Side-chain replacements in a minibinder against a DUF126 protein

The target was a DUF126 domain-containing protein from Clostridia, possibly one domain of a longer chain. Its site was largely helical, with nonpolar side chains bordered by charged ones. The binder was a helical protein of 86 residues.

Target sequence: MKIIQGKPVVPGESRGRALVSRVPLSFWGGVDPHTGEVIDVHHDLSGQVITRKALLIPSGRGSCSGSGIMLEMIRQKTCPNILISIEAEPIISLGSVLGYELYKRGVPILTITKEEYESIPDGALITVKEDGRITVE

Starting binder: DEEEVEFLRETIEALSRVIIRFRKALKEAKETGDKEKLKFLSTQRKHMIKFIRYLQRKVKRLAGKNMSERDAREMQRTLRRALRML

The predicted pose of the binder on its target:
């Protein structure tokens, strides 16, 4: 069991199994908001479903429409439970903030260092707290 | 279609509240001199502007199809107010 102090971008509490990527992900064009599936055939998570996972992507990529995709995923209940990245994601964070405002549910979003990111095994059970505390089991 | 129009309406209605929270965060970051937070918020502002313009284009495209002209005008008015708040 490992404890990491992350930096909250969108605070919240949740838990989920780590789904770890080494490749930036674009929510617009790269994720189907109705299924939660990564549909970018070139992405290392292609074909996997991110719903209820603790999704680890190094950064986001793409257009401002990614905020709308995140919001739609929250509406459809296909979003991840947690989003952890190395670089802060202002596009995706806007979608989560809108989700909280409209549906009283959002996706906690945190940043951690590259070294901390690389220390999290795929499939580990991730728990996050409001203050950014991350437990890896 | 009608699900898309409802999603758009909901998103537009929430924008003013989200922008108010953004402005509060910006004020606090300025008062504390948090340069990293200021940089993040500056980038977030640029994305919110682009997102609002994207919503304006979507409302224009749907006007007269799945959305009445009256509803489209009201949504555009709300989006213009949101831009002014930023």
């Amino acid at each position: 069991m490992k404890i990491i102090q992350g930096k909250p971008v969108v605070p919240g509490e949740s838990r989920g199994r780590a789904l770890v990527s080494r490749v930036p992900l674009s929510f617009w064009g790269g994720v189907d908001p109705h299924t939660g599936e990564v549909i970018d055939v070139h992405h290392d998570l292609s074909g996997q479903v991110i719903t209820r996972k603790a999704l680890l992507i190094p950064s986001g990529r793409g257009s401002c429409s990614g905020s709308g995709i995140m919001l739609e995923m929250i509406r459809q209940k296909t979003c991840p439970n947690i989003l952890i990245s190395i670089e802060a994601e202002p596009i995706i964070s806007l979608g989560s903030v809108l989700g909280y405002e409209l549906y009283k549910r959002g996706v906690p979003i945190l940043t951690i260092t590259k070294e901390e990111y690389e220390s999290i095994p795929d499939g580990a059970l991730i728990t996050v707290k409001e203050d950014g505390r991350i437990t890896v089991e | 279609d009608e699900e898309e129009v409802e999603f758009l309406r909901e998103t537009i209605e929430a924008l003013s509240r989200v922008i108010i929270r953004f402005r509060k965060a910006l004020k606090e970051a300025k008062e504390t001199g948090d340069k990293e937070k200021l940089k993040f918020l500056s980038t977030q502002r640029k994305h919110m502007i682009k997102f609002i313009r994207y919503l304006q284009r979507k409302v224009k495209r749907l006007a007269g199809k799945n959305m009445s002209e009256r509803d489209a005008r009201e949504m555009q008015r709300t989006l213009r107010r949101a831009l002014r708040m930023l």

The binder's first helix lay along target Leu71, Val97, Leu98, Glu101 and Leu102, and its second along target Cys64, Pro90, Ile91 and Leu94. All structures and binding effects were computed, and none was measured. Each mutant was made from, and compared with, the best design so far, called the parent sequence.

With alanine in place of binder Thr43 and arginine in place of Lys60, predicted affinity stood far above that of the parent sequence. Ala43 only grazed target Pro90, where threonine had packed, and position 60 had no steady contact either way. Binder His47 gained a hydrogen bond to target Ser67 and packing on Cys64 and Leu94. The smaller alanine may have let the helix settle closer, though neither replacement was tested alone. Both were kept.

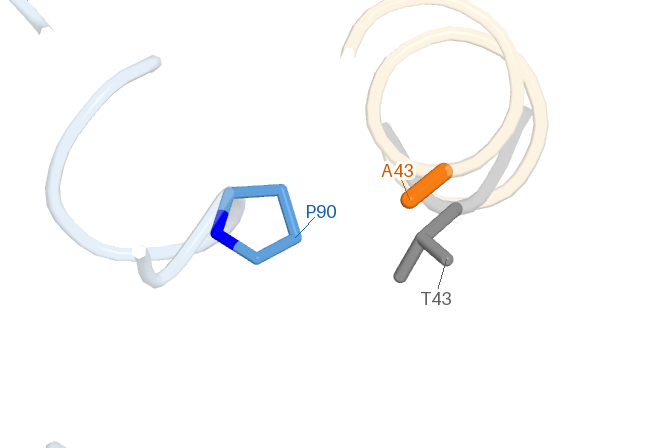
Alanine (orange) is shown in place of binder Thr43 (gray), beside target Pro90 (blue). These views use one predicted model apiece and draw its polar contacts as dashes; some don't hold up in repeat predictions, and the text doesn't count them.

Aspartate in place of binder Glu10, with glutamine in place of His47, had an unfavorable predicted effect on binding. Position 10 remained marginal, near target Leu102. Gln47 retained histidine's contacts and added a hydrogen bond to the backbone of target Cys64, so the contacts did not explain the decline.

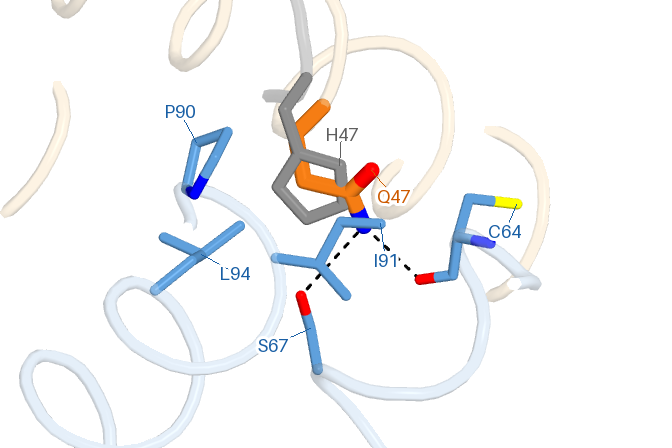
Glutamine replaces binder His47 among target Cys64, Ser67, Pro90, Ile91 and Leu94.

Owing to glutamine in place of binder Arg17 and tyrosine in place of His47, the modelled complex weakened greatly. Gln17 still touched target Glu101 but, being uncharged, lost the salt bridge. Tyr47 packed on target Pro90 and Ile91, giving up Cys64, Leu94 and the hydrogen bond to Ser67. Either loss could have been responsible.

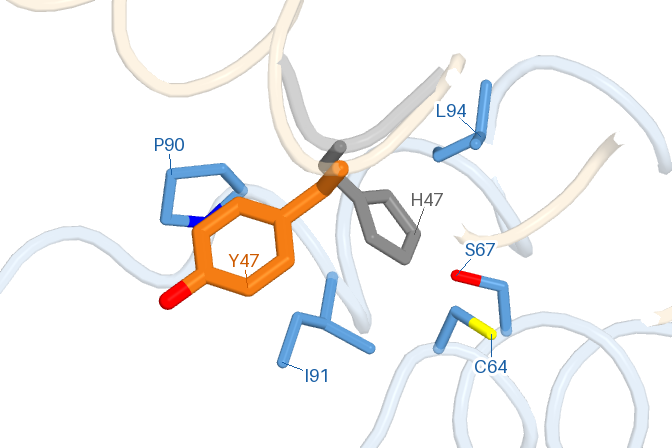
Tyrosine replaces binder His47 near target Ser67, Pro90 and Ile91.

Introduced into this binder, asparagine in place of Gln44 was a neutral change for predicted binding. The shorter amide scarcely reached target Pro90, suggesting that glutamine's packing there had contributed little. The parent sequence was retained.

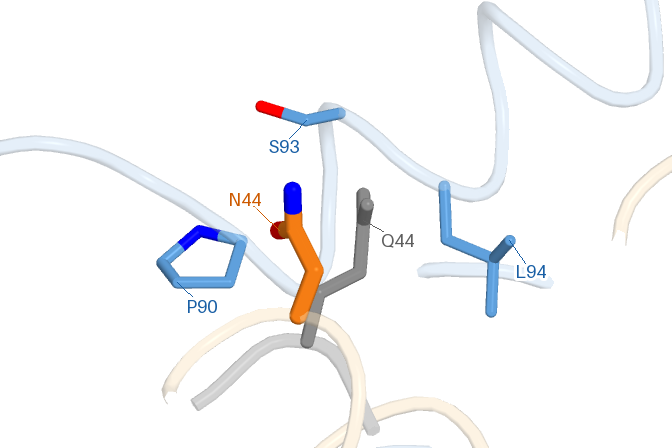
Asparagine replaces binder Gln44 near target Pro90, Ser93 and Leu94.

Expected affinity with histidine in place of binder Glu10 and leucine in place of Arg21 fell far below that of the parent sequence. The mutant could not be placed reliably on the target, leaving its contacts unknown. Glu10 had been peripheral, whereas Arg21 had formed a salt bridge with target Glu101 that leucine could not supply, a plausible cause.

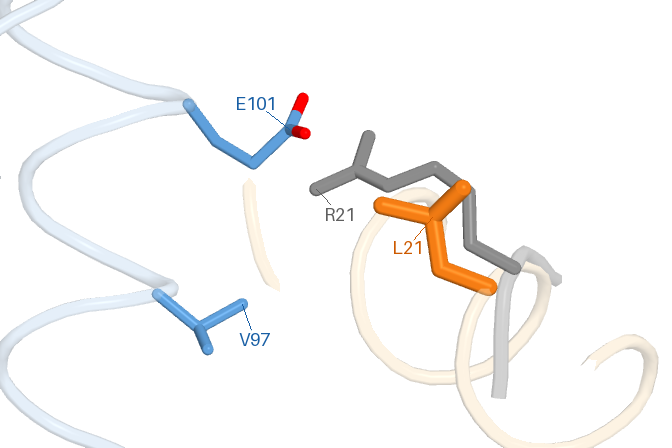
Leucine replaces binder Arg21 near target Val97 and Glu101.

Alanine in place of binder Arg17, with phenylalanine in place of His47, was computed to be strongly unfavorable. No dependable binding arrangement emerged. Alanine lacked the charge to pair with target Glu101, and phenylalanine had no polar group to offer target Ser67.

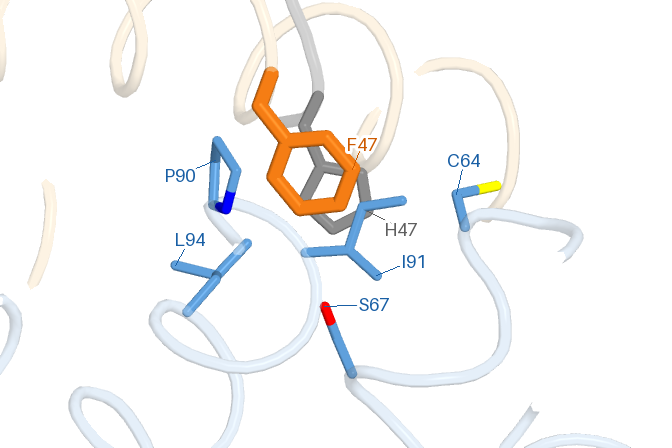
Phenylalanine replaces binder His47 near target Cys64, Ser67 and Leu94.

With proline in place of binder Glu10, alanine in place of Arg21 and valine in place of Ala43, the predicted complex weakened sharply. Its geometry was uncertain. Proline tends to break helices, alanine removed a partner for target Glu101, and valine returned a branched side chain to the spot beside target Pro90. Their effects could not be separated.

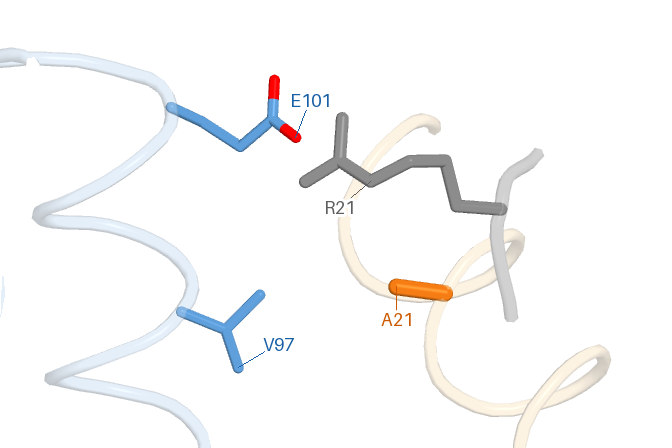
Alanine replaces binder Arg21 near target Val97 and Glu101.

Serine in place of binder Ala14, arginine in place of Gln44 and asparagine in place of Phe51 were together a major setback for modelled binding. No convincing placement was found. Ala14 had rested on target Leu102, Gln44 on Pro90, and Phe51 on Ser67, Leu94 and Leu98. More polar side chains probably suited these largely nonpolar surfaces poorly.

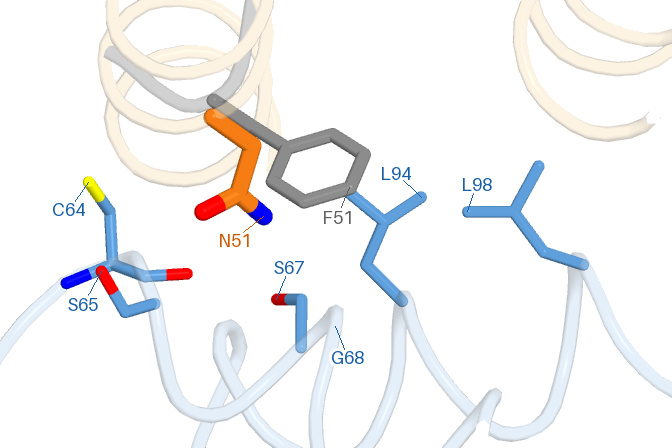
Asparagine replaces binder Phe51 near target Ser67, Leu94 and Leu98, with the mutant overlaid on the parent's pose.

Predicted affinity with phenylalanine in place of binder Gln44 stood above that of the parent sequence. Glutamine had packed only on target Pro90, while the ring also reached Ser93 and Leu94. Since shortening the amide had changed little, the gain probably came from covering more nonpolar surface. This mutant became the parent sequence.

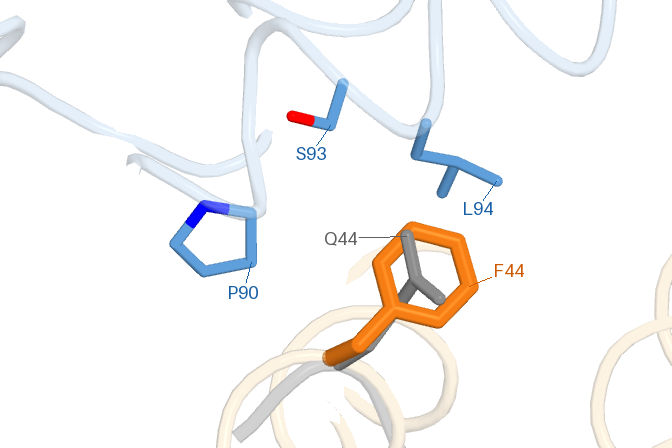
Phenylalanine replaces binder Gln44 beside target Pro90, Ser93 and Leu94.

Tryptophan in place of binder Phe7, with leucine in place of Phe44, had an unfavorable computed effect. Trp7, although larger, kept only target Leu71 and lost Glu72 and Arg75, and binder Glu3 lost its salt bridge to that arginine. Leu44 reached only target Pro90. Phenylalanine appeared to fit both places more fully.

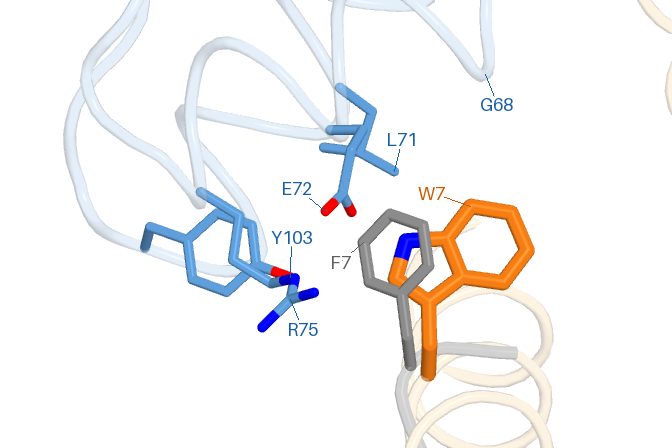
Tryptophan replaces binder Phe7 near target Leu71, Glu72 and Arg75.

With aspartate in place of binder Glu10, glutamate in place of Lys37 and glutamine in place of His47, the modelled complex stayed about as strong as before. Gln47 added its hydrogen bond to the target Cys64 backbone, but Asp10 drew back from target Leu102 and binder Tyr54 lost contact with Cys64. Position 37 had no steady target contact. Gains and losses may have cancelled, and the parent sequence remained.

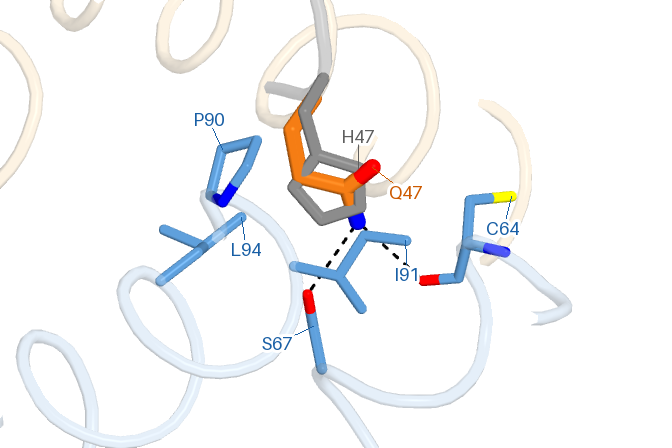
Glutamine replaces binder His47 near target Cys64, Ser67 and Ile91.

Glutamine in place of binder His47 and histidine in place of Met48 made a neutral change for predicted binding and were not kept. His48 packed on target Leu94 as methionine had, suggesting some tolerance there. Gln47 again bonded to the target backbone, while binder Tyr54 again left target Cys64.

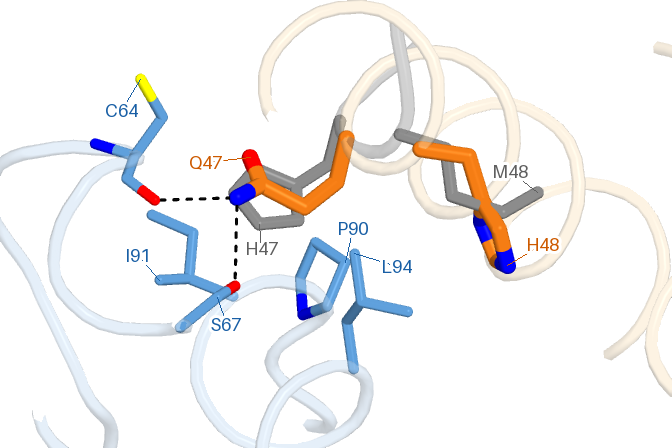
Glutamine and histidine replace binder His47 and Met48 near target Cys64, Ser67 and Leu94.

Expected affinity with lysine in place of binder Glu10 and leucine in place of His47 lay far below that of the parent sequence. The binder's position could not be established. Lysine reversed the charge beside target Leu102, and leucine could not hydrogen-bond to target Ser67. Like the tyrosine and phenylalanine mutants, this one suggested that position 47 needed a compact polar group, although each carried a second replacement.

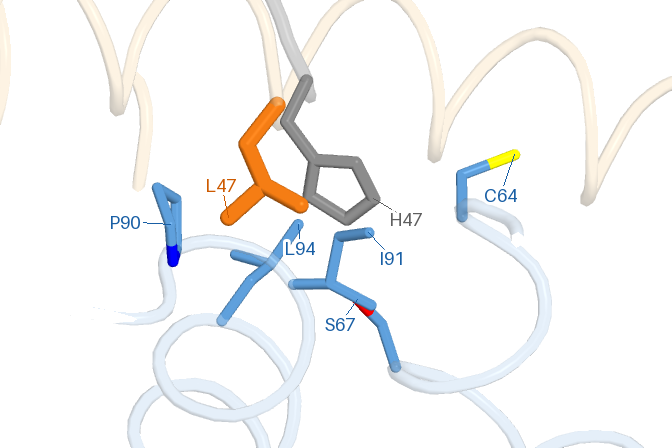
Leucine replaces binder His47 near target Cys64, Ser67 and Ile91.

Glutamate in place of binder Lys35, glutamine in place of His47 and arginine in place of Lys50 had essentially no predicted effect and were not carried forward. Position 35 made no steady target contact, and Arg50 packed on target Cys64 just as lysine had. The extra hydrogen bond from Gln47 once more came with the loss of binder Tyr54's contact.

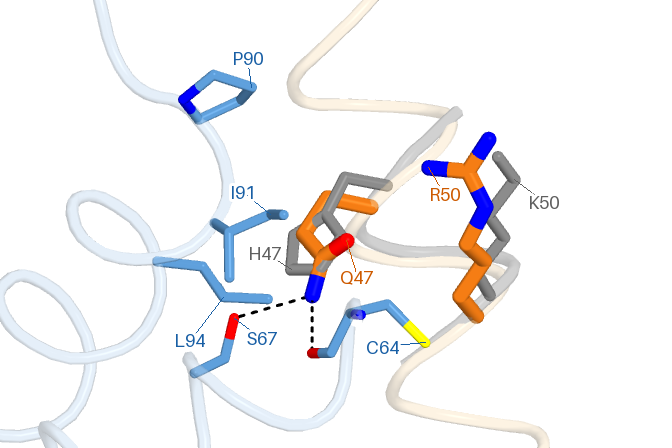
Glutamine and arginine replace binder His47 and Lys50 near target Cys64 and Ser67.

Owing to lysine in place of binder Arg17, phenylalanine in place of Arg21 and arginine in place of Glu36, the computed complex weakened greatly. Lys17 preserved its salt bridge to target Glu101, but Phe21 lost the other and merely brushed target Val97. Arg36 put a positive charge near target Lys7, where glutamate had formed a salt bridge. The two broken charge pairs were the likeliest explanation.

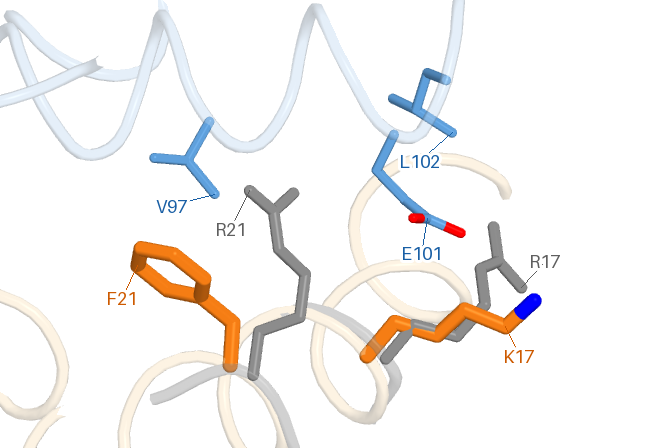
Lysine and phenylalanine replace binder Arg17 and Arg21 near target Val97, Glu101 and Leu102.

Aspartate in place of binder Glu10, valine in place of Arg23 and glutamine in place of His47 were an improvement for predicted binding. Gln47 bonded to target Cys64 and Ser67, while Asp10 hardly touched target Leu102. Binder Ala14, Leu15 and Ala43 gained packing on target Glu101, Leu98 and Pro90, respectively, while binder Val18 left Leu98 and Tyr54 left Cys64. Position 23 had no steady target contact, but the other two replacements had not helped in earlier mutants, so valine may have acted indirectly on the first helix. All three entered the parent sequence.

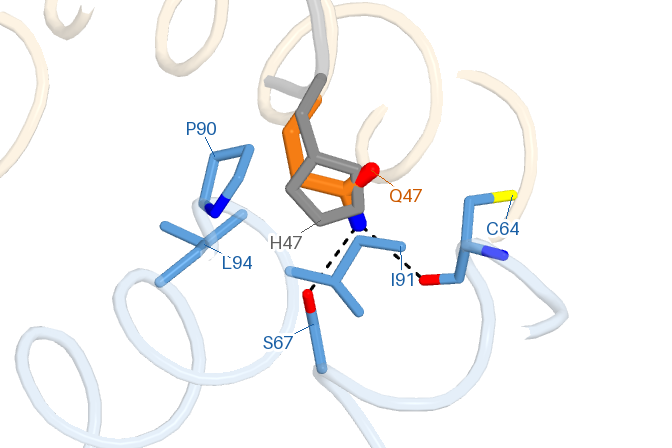
Glutamine replaces binder His47 amid target Cys64, Ser67, Pro90, Ile91 and Leu94.

Modelled affinity with phenylalanine in place of binder Leu15, isoleucine in place of Arg17 and tyrosine in place of Arg21 stood far below that of the parent sequence. No trustworthy pose was obtained. Both positive partners of target Glu101 were gone, and the larger ring may have crowded target Leu98, where leucine had packed.

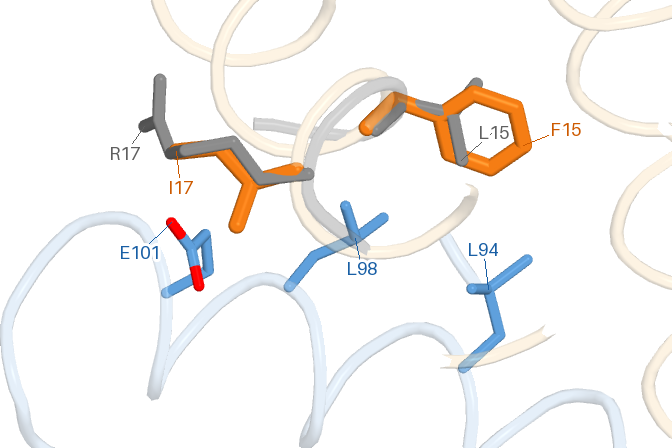
Phenylalanine and isoleucine replace binder Leu15 and Arg17 near target Leu94, Leu98 and Glu101, overlaid on the parent's pose.

Leucine in place of binder Ser16, glutamate in place of Lys37 and arginine in place of Glu69 left predicted binding about the same. None of these positions contacted the target steadily before or after, consistent with the null effect. The parent sequence was retained.

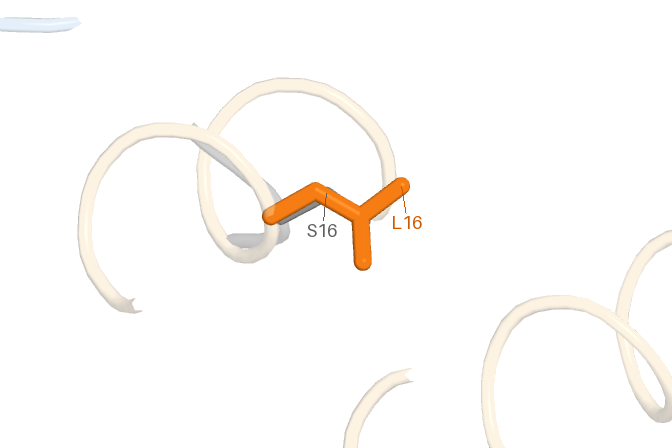
Leucine replaces binder Ser16, with no target residue close enough to draw.

With threonine in place of binder Val59 and arginine in place of Glu69, the modelled complex weakened. Neither position had a steady target contact, so the interface offered no explanation. Arg69 had appeared in a neutral mutant, hinting that the more polar Thr59 disturbed the binder's own packing.

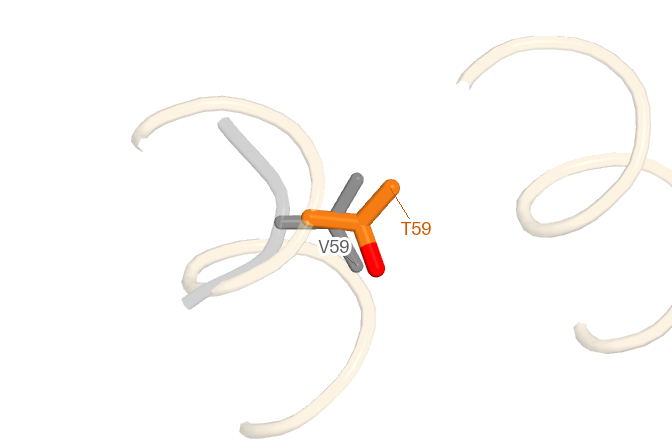
Threonine replaces binder Val59, with no target residue close enough to draw.

The best design overall carried Asp10, Val23, Ala43, Phe44, Gln47 and Arg60. Its interface was modelled with confidence, and its predicted binding was far better than that of the starting binder.

Final binder: DEEEVEFLRDTIEALSRVIIRFVKALKEAKETGDKEKLKFLSAFRKQMIKFIRYLQRKVRRLAGKNMSERDAREMQRTLRRALRML

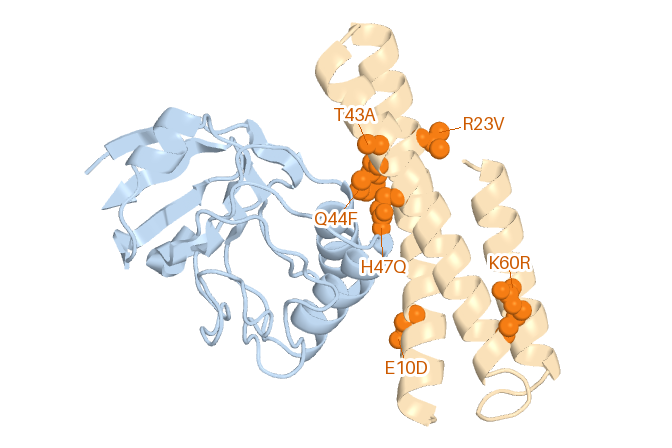
The final complex shows the target in pale blue, the binder in pale orange and the side chains that differ from the start as orange spheres.

The predictions favored a nonpolar center edged by matched charges. On the binder's second helix, Phe40, Phe44 and Phe51 covered the target surface around Pro90, Leu94 and Leu98, with position 44 giving the only gain traced to a single replacement. A small residue at binder position 43 accompanied the largest gain. Position 47 suited histidine or glutamine, which packed while hydrogen-bonding to target Ser67. On the first helix, Phe7 covered target Leu71, and binder Ala14, Leu15 and Val18 met target Leu102, Leu98 and Val97. Positive side chains at binder positions 17 and 21 paired with target Glu101, and a negative one at 36 with target Lys7.

The predictions disfavored uncharged residues at binder positions 17 and 21, a positive charge at 36, tyrosine or nonpolar residues at 47, tryptophan at 7 and a small polar residue at 51, although each was tested only alongside other replacements.